A nanobody against an EthD domain-containing protein

The starting design was a nanobody (VHH) that sat against a mostly helical surface of a bacterial EthD domain-containing protein, using its framework as well as its CDR loops. All structures and binding effects described here were computed, not measured.

Target sequence: MTIRVAVCYGQPDDPAAFDEHYERVHIPLASKVPGLTGYTYSKASSLDGSAPPYYSVASLFFPDAETLRAGLTSPEMAAAAGDVPNFATGGATLFTHEEVSVLDVG

Starting design: QVQLVESGGGLVQAGGSLRLSCAASGFIDNVVFLAWFRRAPGKEREFVAAIRVEDDKPFYTDSVKGRFTISRDHAKNTVSLQMNSLRPEDTAVYYCATARALNLNSYWGQGTRVTVSA

Backbone model:
């Protein structure tokens, strides 16, 4: 079983500043959250070329609810969350969802 | 509605000590940590220390470990940061903050200034 924490970032005032801080400062902080089995980050784009609803989406992966709770209540998560105002001028939305495998090719 | 008010900042010589205090008023629900962050001149706000509300377990960033002590007074609903062996690099505005589970909307104080002279 895999649980994902999605962090959706709104369009920042200065995308270059967002990217620089996120990569230099935020990723090292968030990577220290205990219990992670994966951590991905991507920039959003729309299939038709229009403005996407979010600038970027990060995913933090956990193996189960107990590990997720421990990670989310860790001091490392507190440090990472407190860093968000340094770069996320367009806001950030956090939610969790359980991954259900539909296709596994190997 | 939550208000966080920091106090205890000032000017101190390197090697000296200061004690910061943060008074919380209003209802605070789902808070996991009470924390201190700081912002040095020309730099971004960074994590310093936190205390877990559930069990008062303290946590520190590496650069302050062994020099700073975070503690709570449950009767007064305050959190304190005892800062010993201060260095010029500790010069910053120090902010009290909440950290809440599953919510990035934290409450922040207005900050208290600490200046450490060489």
């Amino acid at each position: 079983m895999t649980i994902r924490v999605a962090v959706c970032y709104g369009q920042p005032d200065d995308p270059a500043a967002f990217d620089e801080h996120y990569e230099r400062v935020h990723i090292p902080l968030a990577s220290k959250v205990p219990g992670l089995t994966g951590y991905t980050y991507s920039k959003a784009s729309s299939l038709d070329g229009s403005a996407p609803p979010y600038y970027s989406v990060a995913s933090l992966f956990f193996p189960d609810a107990e590990t997720l709770r421990a990670g989310l209540t860790s001091p490392e998560m507190a440090a990472a969350a407190g860093d968000v105002p340094n770069f996320a001028t367009g806001g950030a939305t956090l939610f969790t969802h359980e991954e259900v495998s539909v296709l596994d090719v190997g | 509605q939550v208000q966080l008010v920091e106090s205890g900042g000032g000017l101190v010589q390197a090697g000296g000590s200061l004690r910061l205090s943060c008074a919380a008023s209003g209802f605070i629900d789902n808070v996991v940590f009470l924390a201190w962050f700081r912002r040095a001149p020309g730099k971004e706000r960074e994590f310093v220390a936190a205390i877990r509300v559930e069990d008062d377990k303290p946590f520190y960033t590496d650069s302050v470990k062994g020099r700073f002590t975070i503690s709570r007074d449950h009767a007064k609903n305050t959190v304190s940061l005892q800062m010993n062996s201060l260095r010029p690099e500790d010069t910053a505005v120090y902010y009290c903050a909440t950290a809440r589970a599953l919510n990035l909307n934290s409450y922040w104080g207005q900050g208290t200034r600490v200046t450490v002279s060489a």

Residues are numbered sequentially along each chain, not by an antibody scheme. In CDR1, V32 and F33 lay against target T73, and F33 also covered target S74, P75 and A78. F59 in CDR2 rested on target P75. In CDR3, A99 met target A78, L102 met target L72, and L104 reached from target A81 to the strand residues A92 and L94.

From the framework, F37 and W108 lay over target G82, and F47 over target A79. Binder E44 formed a hydrogen bond with target H21 and a salt bridge with target R24, while binder R45 made a backbone hydrogen bond to target N86. Each trial made one mutation in the working design, meaning the best design up to that point.

Trial 1 changed A to L at position 101 in CDR3, where the alanine only grazed target T73. Under this mutation, predicted binding was essentially unaffected, and the alanine stayed. The leucine reached target R69, L72 and T73 but only brushed them, apparently too lightly to matter.

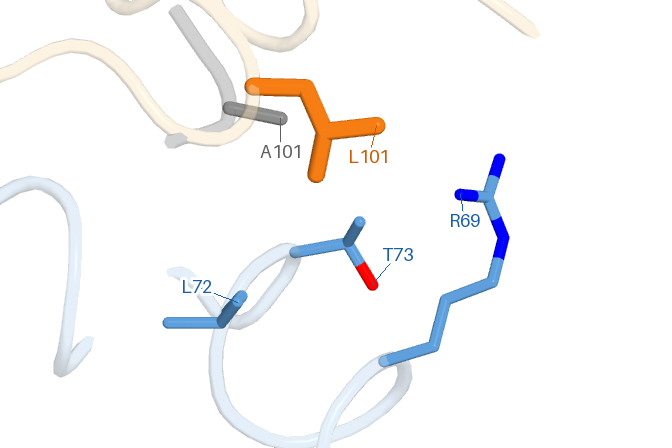
A to L at position 101 near target R69, L72 and T73, with the old side chain in gray, the new one in orange and target residues in blue. Throughout, dashed lines are the polar contacts of just the one model drawn; some don't hold up in repeat predictions, and the text doesn't count them.

Trial 2 changed V to I at position 32, where the valine rested on target T73. Relative to the working design, the mutation did not appreciably alter the modelled association, and it was not kept. The isoleucine lay on the same threonine, and its extra carbon found no new partner.

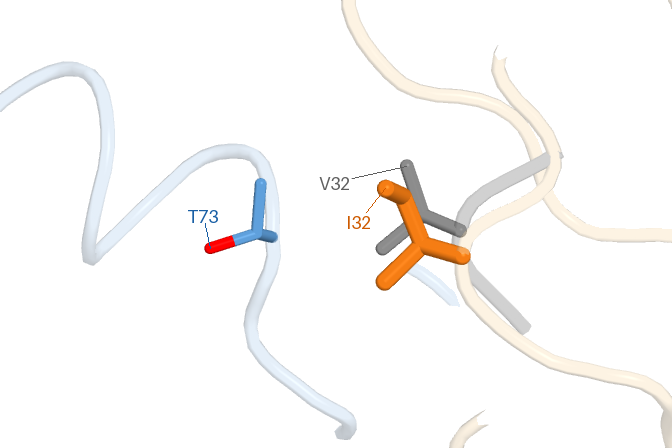
V to I at position 32, beside target T73.

Trial 3 changed L to W at position 104, replacing a leucine in contact with target A81, A92 and L94. The variant was predicted to bind about equally well, so the leucine remained. The tryptophan kept target A81 and L94 and exchanged A92 for M77, which suggests an even trade within an accommodating hydrophobic patch.

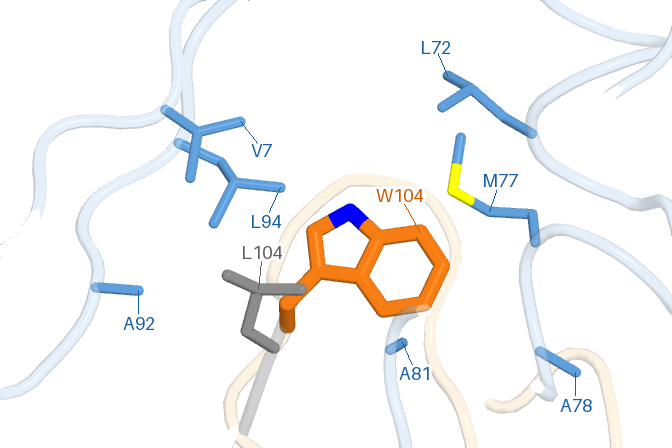
L to W at position 104, among target residues including M77, A81, A92 and L94.

Trial 4 changed S to N at position 106, a CDR3 site with no consistent target contact. In silico, the mutation was expected to raise affinity, and N106 entered the working design. The asparagine lightly touched target A81 and G82. Its longer reach may have helped, although such faint contacts do not fully explain the gain.

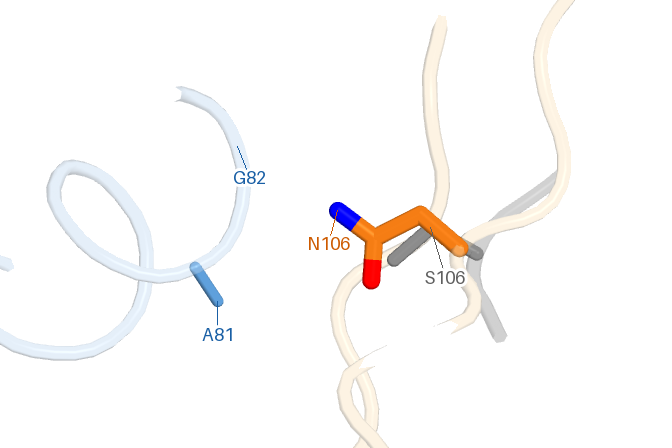
S to N at position 106, near target A81 and G82.

Trial 5 changed F to I at position 59, where the phenylalanine lay against target P75. With this mutation, predicted binding weakened sharply, and F59 was retained. The variant could not be placed reliably on the target, so its contacts were unknown. Aromatic rings often stack well on proline, and a branched aliphatic side chain may have been a poor substitute.

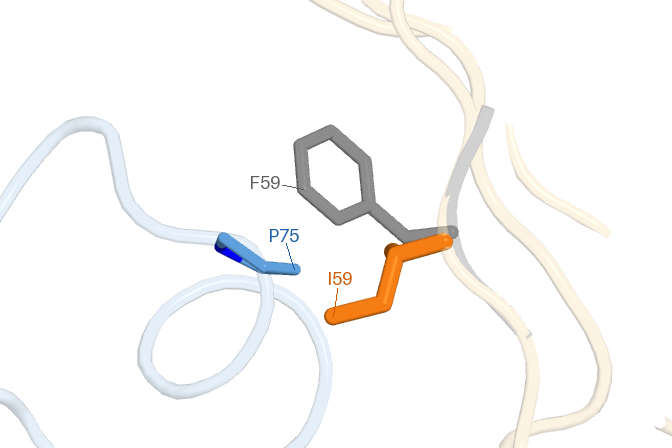
F to I at position 59 near target P75, with the variant laid onto the earlier design's pose.

Trial 6 changed A to Y at position 101, where the alanine now skimmed target L72 and T73. Under this mutation, computed binding was better, and Y101 joined N106 in the working design. The tyrosine settled against target R69, L72 and T73, which leucine had only brushed. Its broad ring probably covered this part of the helix more fully, and aromatic rings also pair well with arginine.

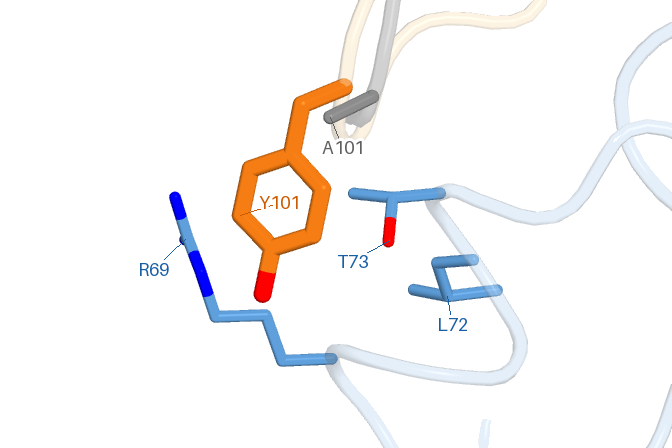
A to Y at position 101, with target R69, L72 and T73.

Trial 7 changed L to T at position 102, where the leucine leaned on target L72. Relative to the working design, this weakened the predicted association, and it was dropped. The threonine lost target L72 and only grazed target L94. It was probably too short and polar to replace a contact between leucines.

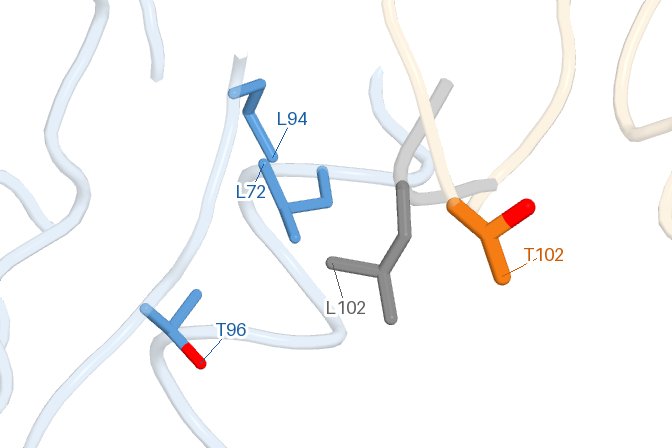
L to T at position 102, with target L72, L94 and T96.

Trial 8 changed L to H at position 102, again replacing the partner of target L72. The variant was predicted to bind less well and was set aside. Histidine also lost that contact and made only glancing contact with target L94. It is larger than threonine, so polarity or shape seemed to matter as well as length.

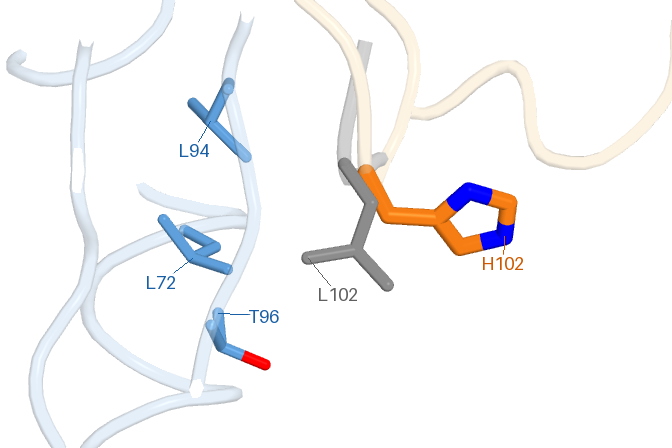
L to H at position 102, with target L72, L94 and T96.

Trial 9 repeated V to I at position 32, now alongside Y101 and N106, with the valine still on target T73. The calculations indicated little change in affinity, and the valine stayed. Isoleucine again made the same contact, so the two side chains appeared interchangeable in both backgrounds.

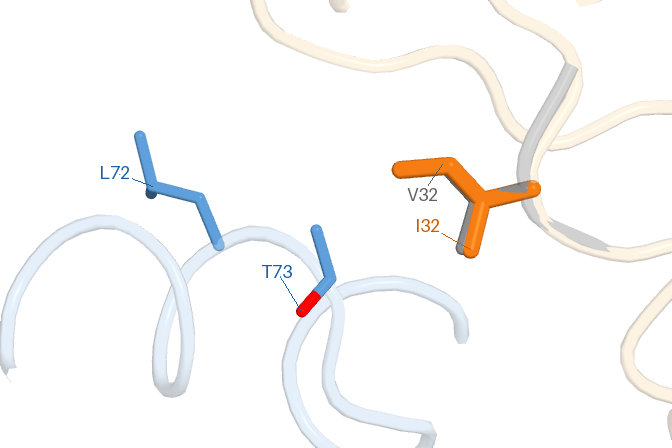
V to I at position 32, near target L72 and T73.

Trial 10 changed F to S at position 59, the site resting on target P75. With serine, modelled binding weakened, and the mutation was not kept. The serine still touched target P75, but contacts shifted elsewhere. Binder A50 gained target P75, binder R52 gained target T73, and binder E54 formed a salt bridge with target R69. Meanwhile binder F33 lost target S74 and P75, and binder E44 no longer packed against target H21. Together with trial 5, this suggests that the F59 ring helped set the position of the whole nanobody.

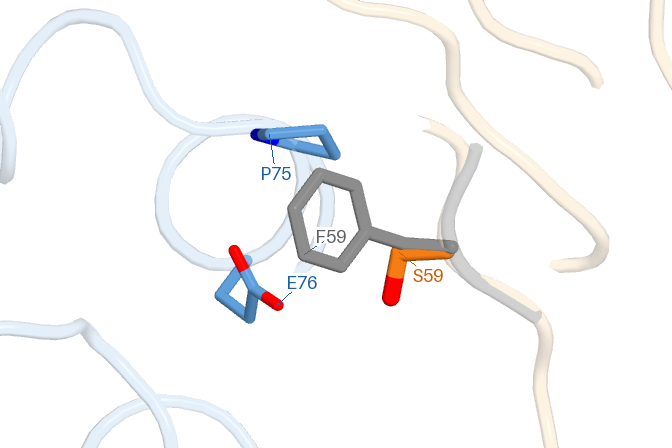
F to S at position 59 near target P75 and E76, with the old binder laid onto the new pose.

Trial 11 changed L to I at position 104, where the leucine then touched target A81 and L94. Under this mutation, predicted binding was about the same, and the working design stood. The isoleucine kept those partners and added target V84 and A92, but binder L102 came away from target L72. The gains and the loss may have cancelled.

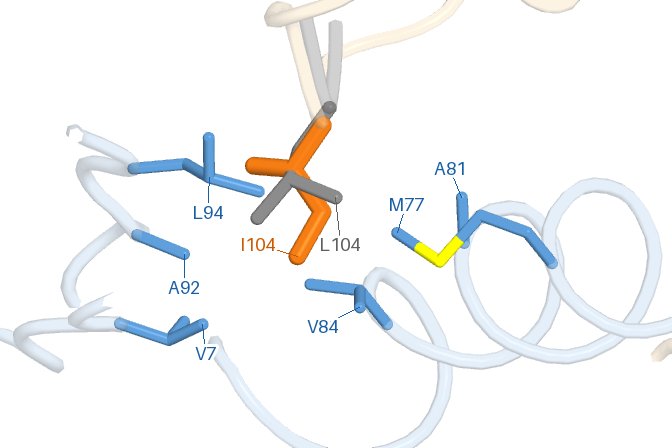
L to I at position 104, among target residues including A81, V84, A92 and L94.

Trial 12 changed L to W at position 102, where the leucine sat against target L72. Compared with the working design, the computed association was weaker, so L102 remained. Despite its size, tryptophan lost target L72 and merely skimmed target L94. Since a small residue, a polar ring and a bulky ring all behaved alike, the site probably favored leucine's particular nonpolar shape.

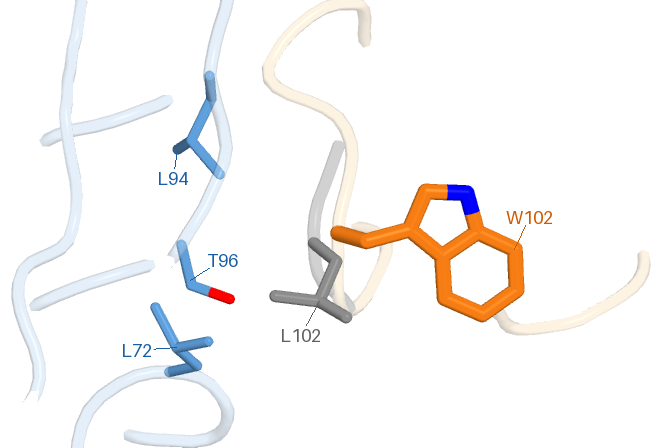
L to W at position 102, with target L72, L94 and T96.

Trial 13 changed L to P at position 104, replacing the leucine that spanned target A81 and L94. The variant was expected to bind more weakly and was not carried forward. The proline touched target A92 and L94 on the strand but lost A81 on the helix, which leucine, tryptophan and isoleucine had all held. That loss, or proline's constraint on the CDR3 backbone, could account for the result.

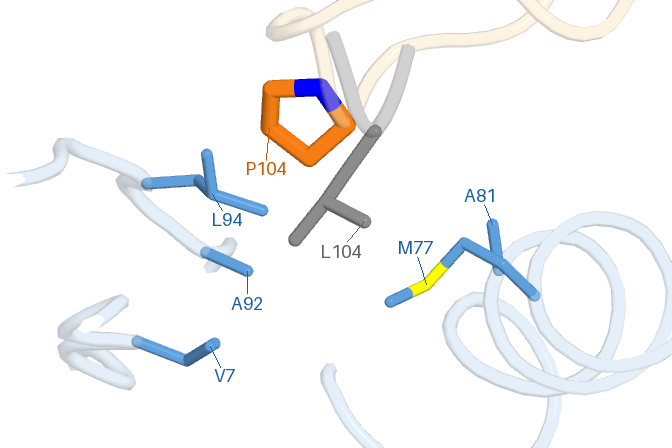
L to P at position 104, among target residues including A81, A92 and L94.

Trial 14 changed Y to N at position 101, where the tyrosine covered target R69, L72 and T73. In silico, the mutation lowered affinity greatly, and Y101 was kept. No dependable bound arrangement emerged for the variant. A small polar amide presumably could not replace the ring's packing, though there were no contacts to check this against.

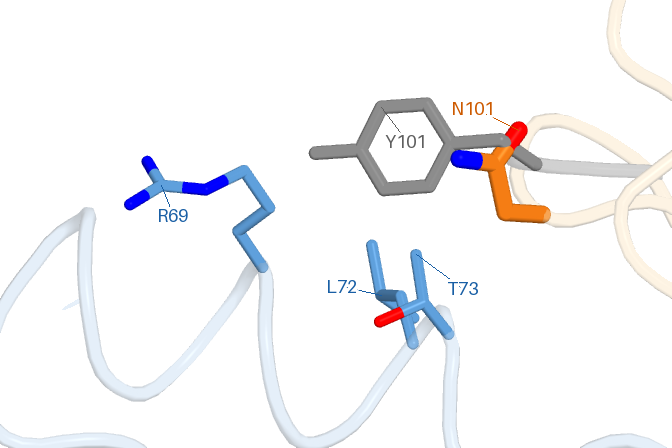
Y to N at position 101, with target R69, L72 and T73.

Trial 15 changed A to I at position 99, where the alanine met target A78. With isoleucine, predicted binding improved greatly, and I99 was added to the working design. Its partner was still target A78, so the contacts alone do not explain the size of the gain. The larger hydrophobic side chain may have filled spare room against the helix or steadied CDR3.

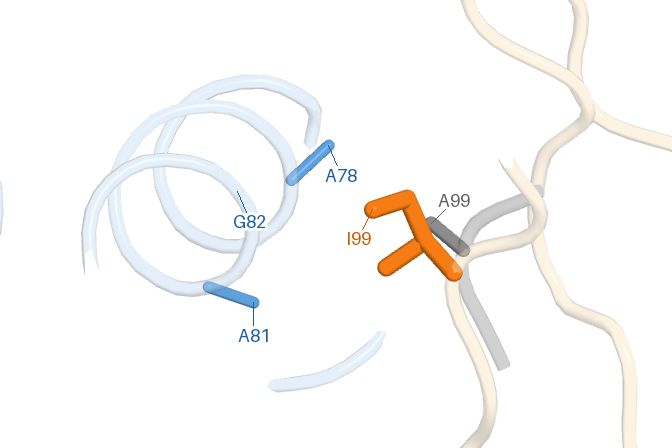
A to I at position 99, with target A78, A81 and G82.

Trial 16 changed Y to D at position 101, replacing the ring that lay on target R69, L72 and T73. Under this mutation, modelled binding was worse, and the tyrosine stayed. The aspartate formed a salt bridge with target R69 but gave up the packing. Charge pairing, which carries a cost in shed water, apparently did not make up for the lost aromatic surface.

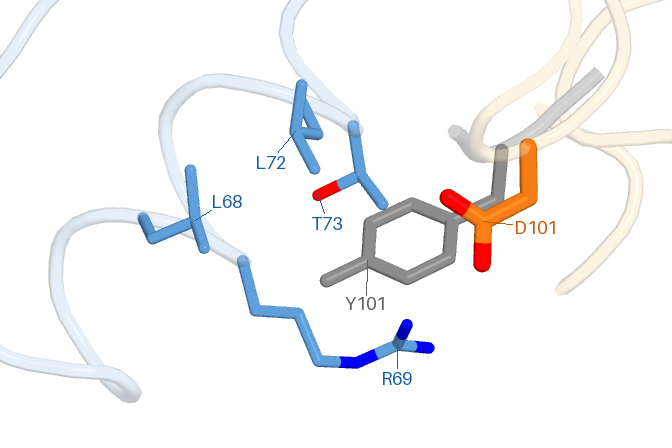
Y to D at position 101, with target L68, R69, L72 and T73.

The best design overall was the one from trial 15, which combined A to I at position 99, A to Y at position 101 and S to N at position 106. It was predicted to bind far better than the starting design, and its interface was modelled with confidence.

Final design: QVQLVESGGGLVQAGGSLRLSCAASGFIDNVVFLAWFRRAPGKEREFVAAIRVEDDKPFYTDSVKGRFTISRDHAKNTVSLQMNSLRPEDTAVYYCATIRYLNLNNYWGQGTRVTVSA

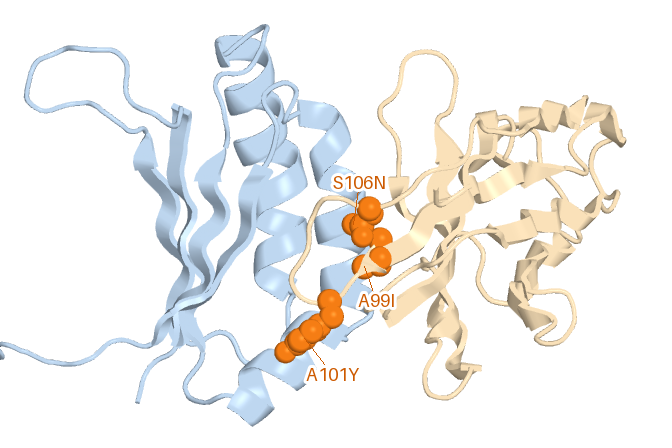
The whole final complex, with the target in pale blue, the binder in pale orange and the side chains that differ from the start as orange spheres.

For this target, the predictions favored close hydrophobic and aromatic packing, especially from CDR3. They preferred isoleucine to alanine at binder position 99 over target A78, tyrosine at 101 across target R69, L72 and T73, and leucine at 102 against target L72 and L94. Binder position 104 accepted leucine, isoleucine or tryptophan between target A81 and L94, and asparagine was preferred to serine at binder position 106. Outside CDR3, they favored phenylalanine at 59 on target P75, while valine and isoleucine served about equally at 32. Binder F33, F37, E44, R45, F47 and W108 were part of both the starting and final interfaces but were never varied. The predictions argued against removing the ring at 59, putting a small polar or acidic residue at 101, exchanging the leucine at 102 for a polar or bulky side chain, and placing proline at 104.